# Side-chain swaps in a minibinder against an NTF2 family protein

The site posed a problem of mixed chemistry: a binder had to cover aromatic and aliphatic side chains on a β-sheet while accommodating the charged groups and loops around them. The target was a nuclear transport factor 2 (NTF2) family protein from Actinomycetes, and the binder was a 66-residue miniprotein that met it with two helices. The structures and binding effects described here, however reasonable they look, were computed and not measured.

Target sequence: MSAFPDNLRKAISTHDLEALVACFTQDYRCDMPTHPARSFVGQDVVRKNWTGLFARVPDIEARVLRSVQDGDVVWSEWEMTGTAVDDTRFLARGVVVAHTEGDRVAQANFYLDPVERDGA

Starting binder sequence: SVRSEEEAEEALRRLARSFVAFFAEFQRVYENSNAENREKLFKIFMAYLRRFLEELERLEREFRRR

The two are predicted to dock like this:
Amino acid sequence: MSAFPDNLRKAISTHDLEALVACFTQDYRCDMPTHPARSFVGQDVVRKNWTGLFARVPDIEARVLRSVQDGDVVWSEWEMTGTAVDDTRFLARGVVVAHTEGDRVAQANFYLDPVERDGA
Amino acid sequence: SVRSEEEAEEALRRLARSFVAFFAEFQRVYENSNAENREKLFKIFMAYLRRFLEELERLEREFRRR
């Protein structure tokens, strides 16, 4: 399959949960330095979180605005958009610094959060 | 409260460590990149700074006392 970040972008935008989970290693470590309590370990948590997000934002789409690869580390800027089931707009922006093993992400620092559109 | 003040200080220390770690890694990759990738990395850094500033503002509101 393709490599990060394109494999993840495609899985999100096609709503393919199993392809999405496969973008990460079994013991994937997700660090969220600005929200440390939200950090987690494991593919099972990836599946749980994205099952929930797909249910809340059934038309979610993802874009990779830009990326830079430095060996096994990929720096990427993301935007995700959609309409939540309560008819509110969903918009998330930010940065992911991913440490890869082959085509899969083994660890990432995640700086990607929902944002206010009017504050731009 | 003493516990609330300690929690705010700890949160600021975590944010500061996160910024230092991010910037050190960013500087290294930036210095070793060609012009095209430096331009992309600068935009990525700006996107990071926007998220970082929003979190600082949230912490200020959460732990601030009048």

Each mutant was built on and compared with the incumbent, the best design up to that point, and replaced it only if predicted to be better. Target residues are labelled as such; all others belong to the binder.

## The sheet face and the neighbouring loop

E25Y, in helix 1, was predicted to be beneficial and became the incumbent. Both glutamate and tyrosine lay against target W75, but an aromatic ring probably suited that indole better than a carboxylate did. Elsewhere, R51 gained a salt bridge to target D113.

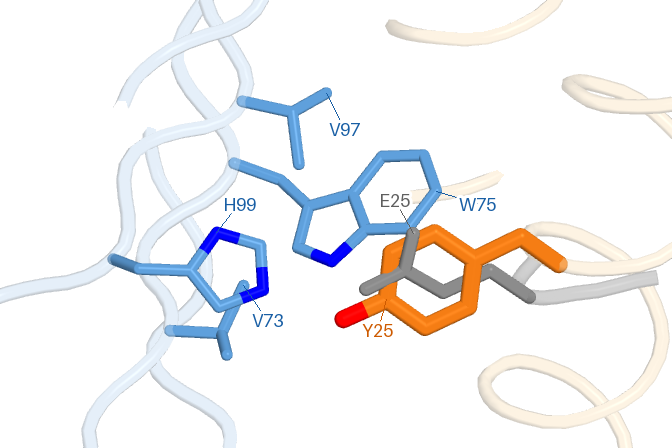
E25Y near target V73, W75, V97 and H99, with the old side chain gray, the new one orange and target residues blue. In every panel, a dashed line is a polar contact in that particular model; some don't hold up in repeat predictions, and the text doesn't count them.

For S18A, also in helix 1, the predicted effect was neutral. Alanine touched target P33 as serine had, suggesting that the hydroxyl was dispensable. The R51 salt bridge disappeared without evident cost.

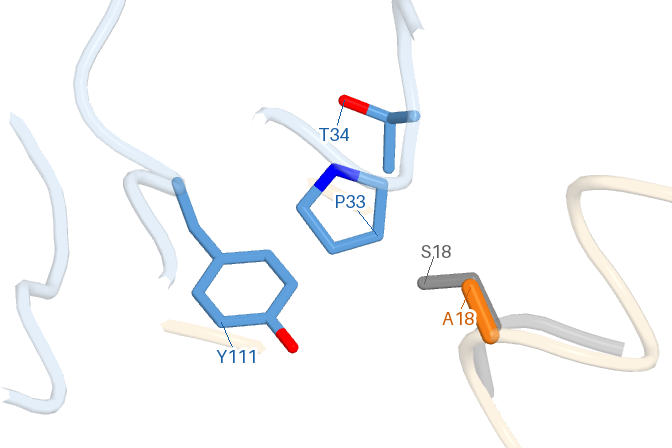
S18A beside target P33, T34 and Y111.

L15F/R50E was likewise predicted to be neutral. The larger ring at position 15 kept leucine's contact with target T34, while position 50, in helix 2, had no stable partner with either charge. The R51 salt bridge was again lost.

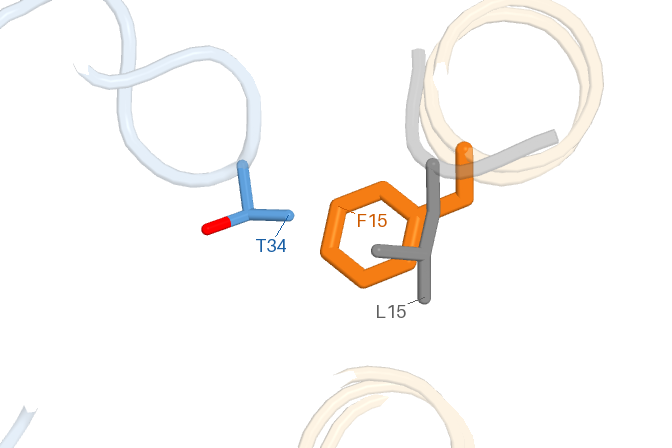
L15F next to target T34.

The predicted effect of I44V/R50F was strongly negative. I44, in helix 2, had reached target R66, W75 and V95, and the shorter valine no longer met the tryptophan. Position 50 still made no lasting contact. Thinner hydrophobic packing was a plausible cause, although the two swaps were not separated.

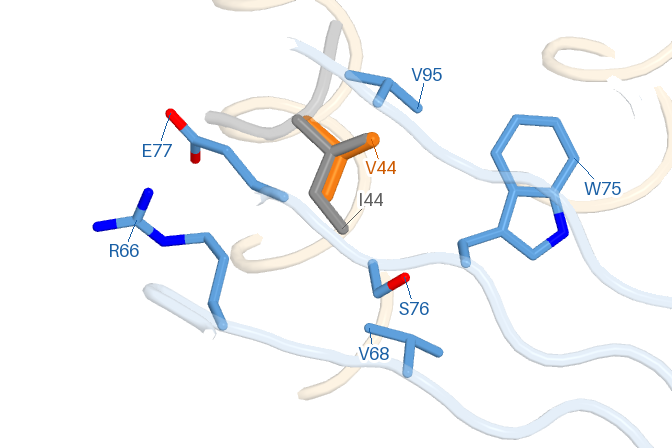
I44V among target R66, V68, W75, E77 and V95.

S18A/F45E was predicted to be deleterious. A18 still touched target P33, and S18A alone had been neutral, which pointed to F45E. Neither residue at position 45 engaged the target, so the new charge may have disturbed the binder's own packing.

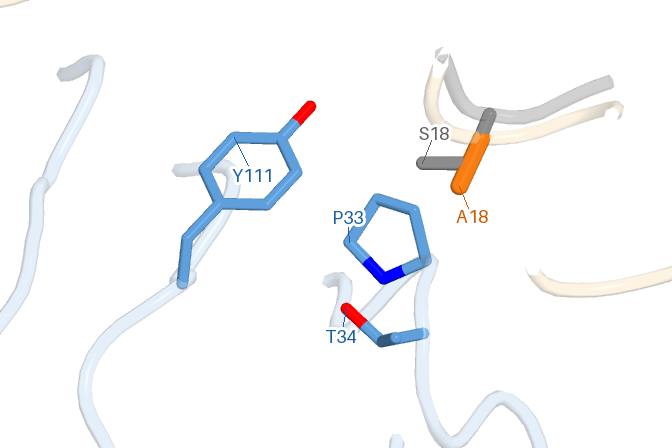
S18A with target P33, T34 and Y111.

R14L/R61E left predicted binding essentially unchanged. Leucine took over arginine's contact with target P36, suggesting that an aliphatic surface sufficed at this helix 1 position. Position 61 had no persistent contact before or after.

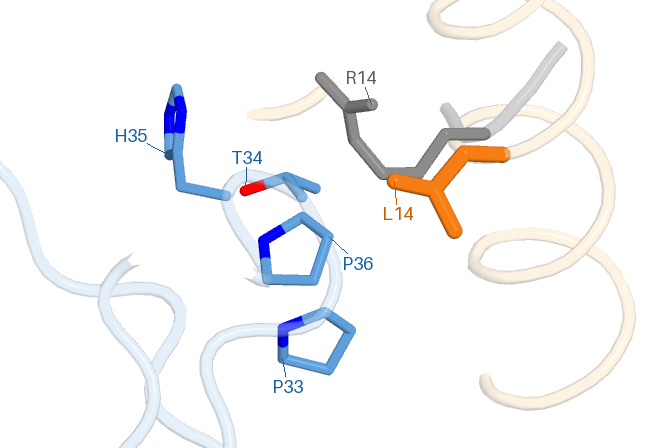
R14L beside target P33, T34, H35 and P36.

## Helix 2 along the sheet

K40L/R51E had a strongly negative predicted effect, and the mutant could not be placed reliably on the target. In the incumbent, K40 had rested on target V68, while R51 had lain against target G94 and paired with target D113. A glutamate there might have repelled the aspartate, but a contribution from K40L could not be excluded.

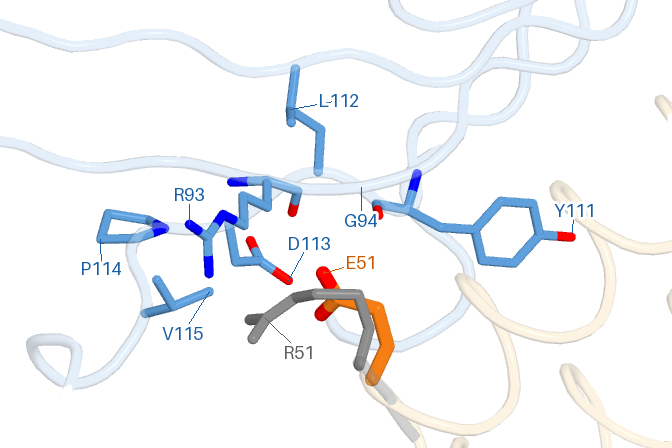
R51E laid onto the earlier design's pose, near target R93, G94, Y111 and D113.

K40I/I44V was predicted to be deleterious. Isoleucine at position 40 added target R66 and S67 to lysine's contact with target V68, and this time V44 kept all of I44's partners. The contacts therefore did not explain the decline, though both mutants carrying I44V had fared poorly.

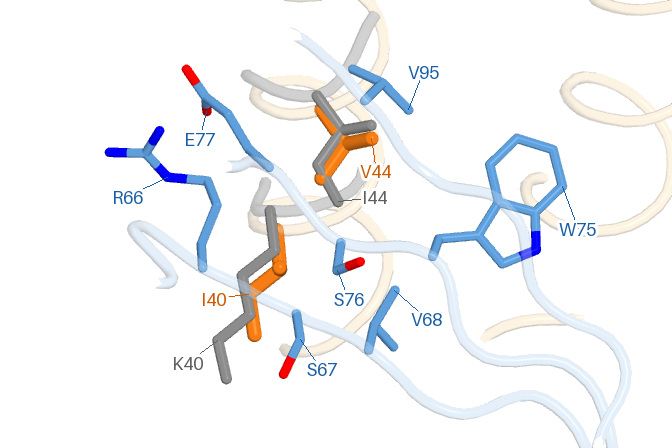
K40I and I44V with target R66, S67, V68, W75, E77 and V95.

The predicted effect of F26L/R51L was neutral. L26, in helix 1, stayed against target W75, and F22 gained a contact with target V95. L51 remained on target G94 but lost the contact and salt bridge with target D113. Unless the other changes compensated, that ion pair contributed little.

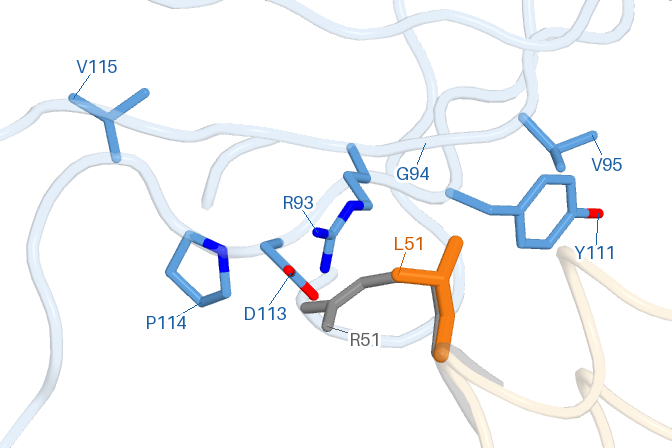
R51L near target R93, G94, Y111 and D113.

R14W/L41K was predicted to be strongly deleterious and yielded no dependable complex. R14 had touched target P36, and L41 had sat against target V68 and W75. Burying a lysine on that nonpolar patch was probably costly, though the bulky tryptophan may also have interfered.

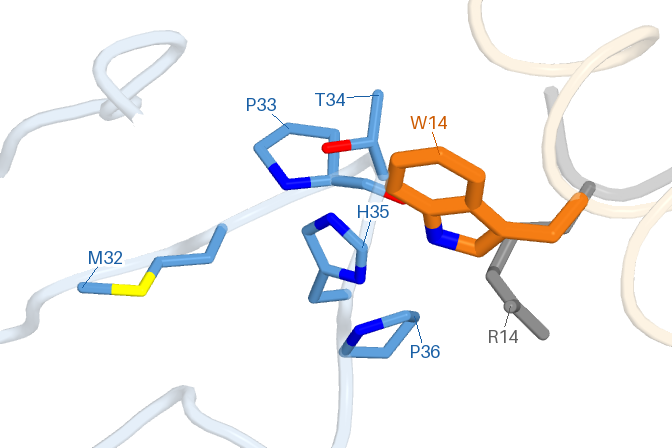
R14W superimposed on the earlier design's pose, beside target P33, T34, H35 and P36.

The single swap L41F also had a large negative predicted effect. Phenylalanine retained target V68 and W75 and reached target D70, while I44 picked up target S67. However, V29 lost target D70, and R51 lost its salt bridge. The ring apparently crowded a space that fitted leucine, so hydrophobicity alone was not enough.

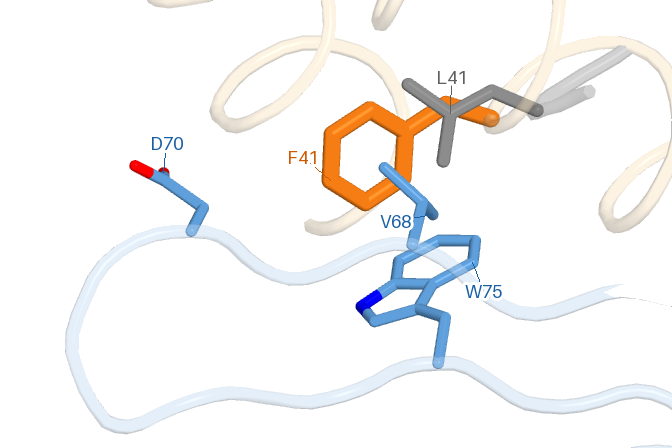
L41F against target V68, D70 and W75.

## The margins of the hydrophobic patch

For S18W/A47R, the predicted effect was strongly negative, with no trustworthy binding mode. Two small residues, S18 by target P33 and A47 by target E77, had been replaced with very large ones. Arginine could in principle pair with the glutamate, but either position may have lacked room.

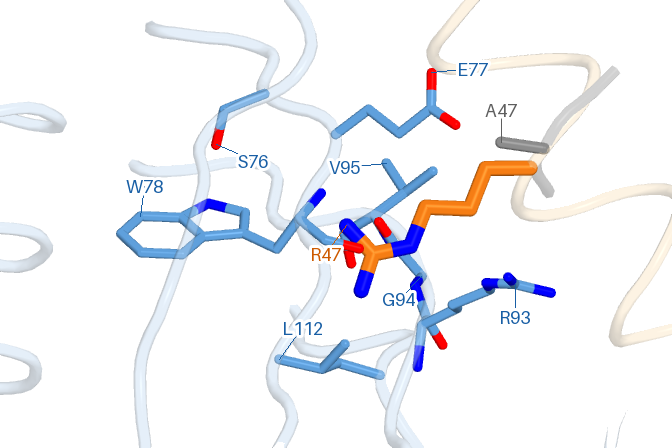
A47R laid onto the earlier design's pose, near target E77, R93, G94 and V95.

R14N/A47K was predicted to be strongly deleterious, and its position on the target was unresolved. Asparagine offered target P36 less aliphatic surface than arginine or leucine, and lysine again put a long cation where alanine had met target E77. Either swap could have been responsible.

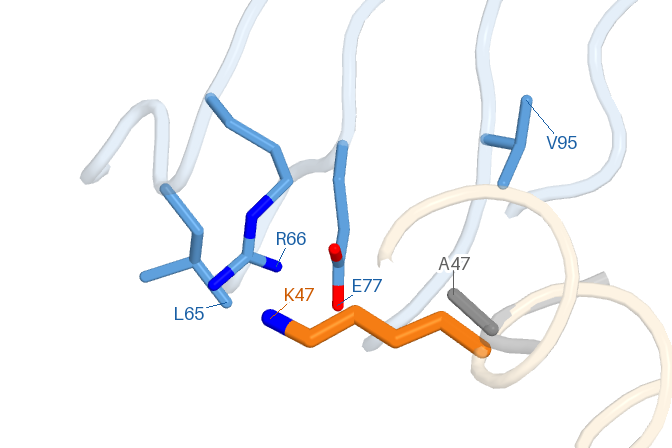
A47K overlaid on the earlier design's pose, with target L65, R66, E77 and V95.

With R14D/N37D, the predicted effect was again strongly negative, and no reliable arrangement emerged. R14 had contacted target P36, and N37, in helix 2, target V68. Placing carboxylates against these nonpolar residues may have carried a desolvation penalty, though neither swap was tested alone.

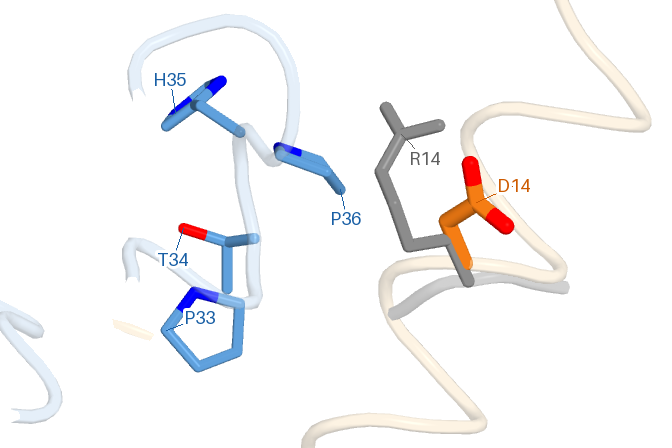
R14D mapped onto the earlier design's pose, beside target P33, T34, H35 and P36.

V29A, in helix 1, was predicted to be strongly deleterious. Valine had spanned target D70 and W75, whereas alanine reached only the tryptophan. F26 also lost target W75 and L15 lost target T34, suggesting that the branched side chain helped seat the whole helix.

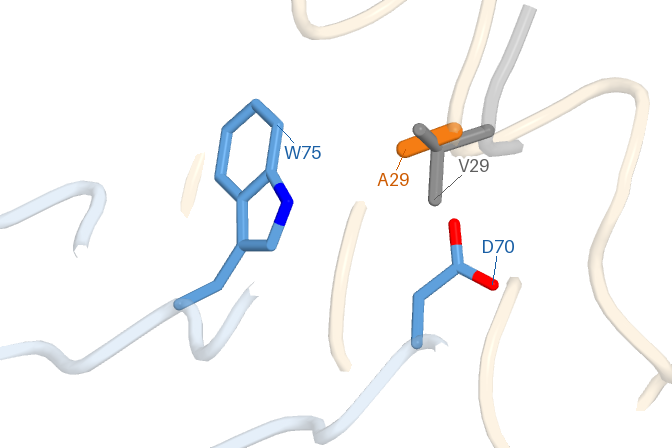
V29A next to target D70 and W75.

## The target's C-terminal segment and the aromatic centre

E55N/R66N had a positive predicted effect and became the incumbent. E55, in helix 2, had only grazed target H35, whereas asparagine contacted target T34 and hydrogen-bonded to target D113. A neutral donor plausibly suited that aspartate better than another acid. The binder's terminal residue 66 made no stable contact in either form, so E55N was the likelier cause, though it was not isolated. The gain came despite E54 approaching the like-charged target E116, L15 leaving target T34 and R51 losing its salt bridge.

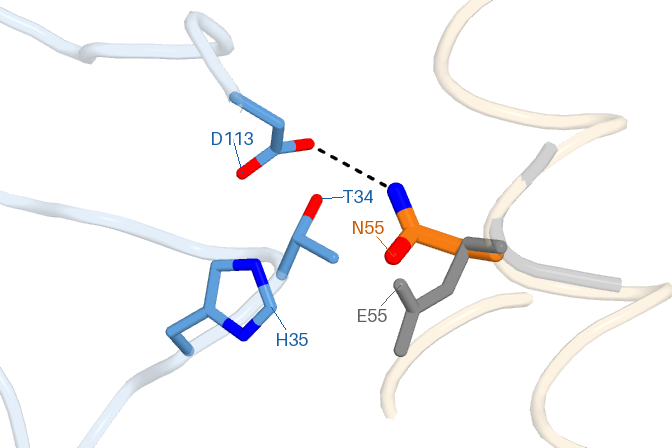
E55N among target T34, H35 and D113.

S18A/Y48F was predicted to be beneficial and was carried forward in turn. S18 had only brushed target P33 and Y111, while alanine settled against the proline. F48, in helix 2, kept tyrosine's contact with target Y111, L15 regained target T34, and F22 reached target V95. Removing two hydroxyls may have allowed closer nonpolar packing. The earlier neutrality of S18A hinted at Y48F as the source, but the background had since changed.

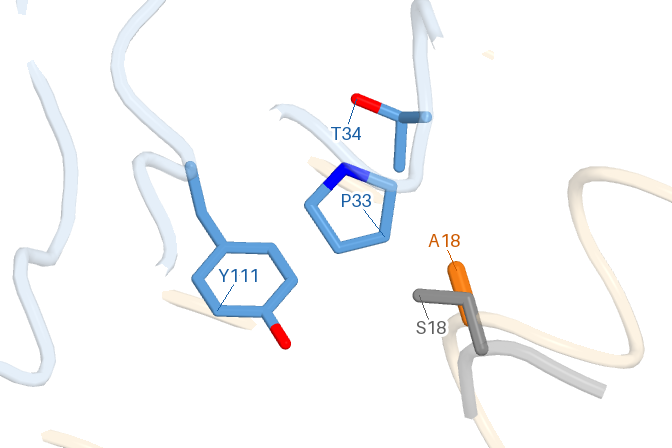
S18A alongside target P33, T34 and Y111.

The predicted effect of A35G/R58D, both in helix 2, was negative. R58 had hydrogen-bonded to the backbone of target P114 and formed a salt bridge with target E116; aspartate lost both and put a like charge near that glutamate. R51 shifted from target G94 and A120 to target R93 and D113, R50 neared the like-charged target R93, and E54 moved away from target E116. The charge reversal was a likely cause, although glycine at the noncontacting position 35 could also have weakened the helix.

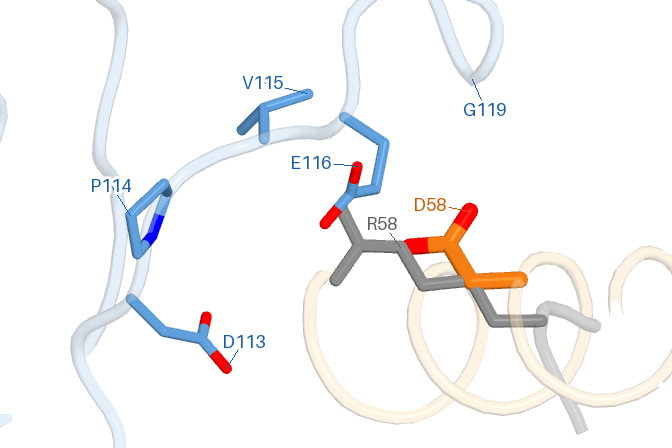
R58D near target D113, P114, V115 and E116.

F26H was predicted to be neutral and was not retained. Histidine lay against target W75, as phenylalanine and leucine had, suggesting that this position tolerated some variation in shape and polarity.

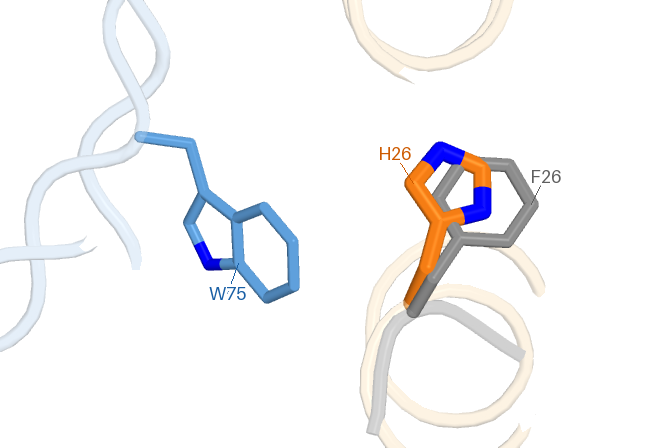
F26H against target W75.

## What the target wants from a binder

The best design carried S18A/E25Y/Y48F/E55N/R66N. It had a confidently modelled interface and was predicted to bind far better than the starting design.

Final binder sequence: SVRSEEEAEEALRRLARAFVAFFAYFQRVYENSNAENREKLFKIFMAFLRRFLENLERLEREFRRN

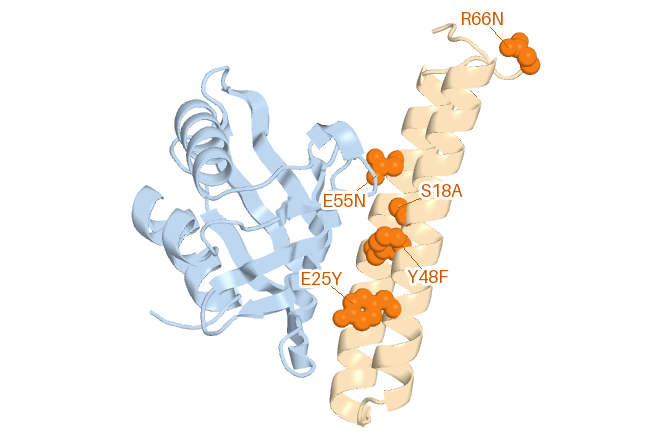
The final complex, with the target pale blue, the binder pale orange and side chains that differ from the start as orange spheres.

The predictions favored a closely fitted nonpolar cover over target W75 and its neighbours, supplied by F22, Y25, F26, V29, L41 and I44, with F48 against target Y111. Tyrosine, which in the final model also reached target V97 and H99, was preferred to glutamate at position 25. Size appeared to matter in both directions: valine outperformed alanine at 29, and leucine outperformed phenylalanine at 41. Isoleucine was the safer choice at 44, whereas position 26 was more permissive.

At the margins, the predictions favored small residues at 18 and 47, and arginine or leucine at 14 and 51. Near target D113 and E116, they favored a neutral hydrogen-bonding side chain at 55 and arginine at 58, with R61 also pairing with target E116. These preferences came largely from paired swaps and were less certain. On similar evidence, the features to avoid were new charges at 37, 41 or 45, bulky residues at 18 or 47, a short polar or very large residue at 14, and acids at 51, 55 or 58, facing the target's acidic C-terminal segment.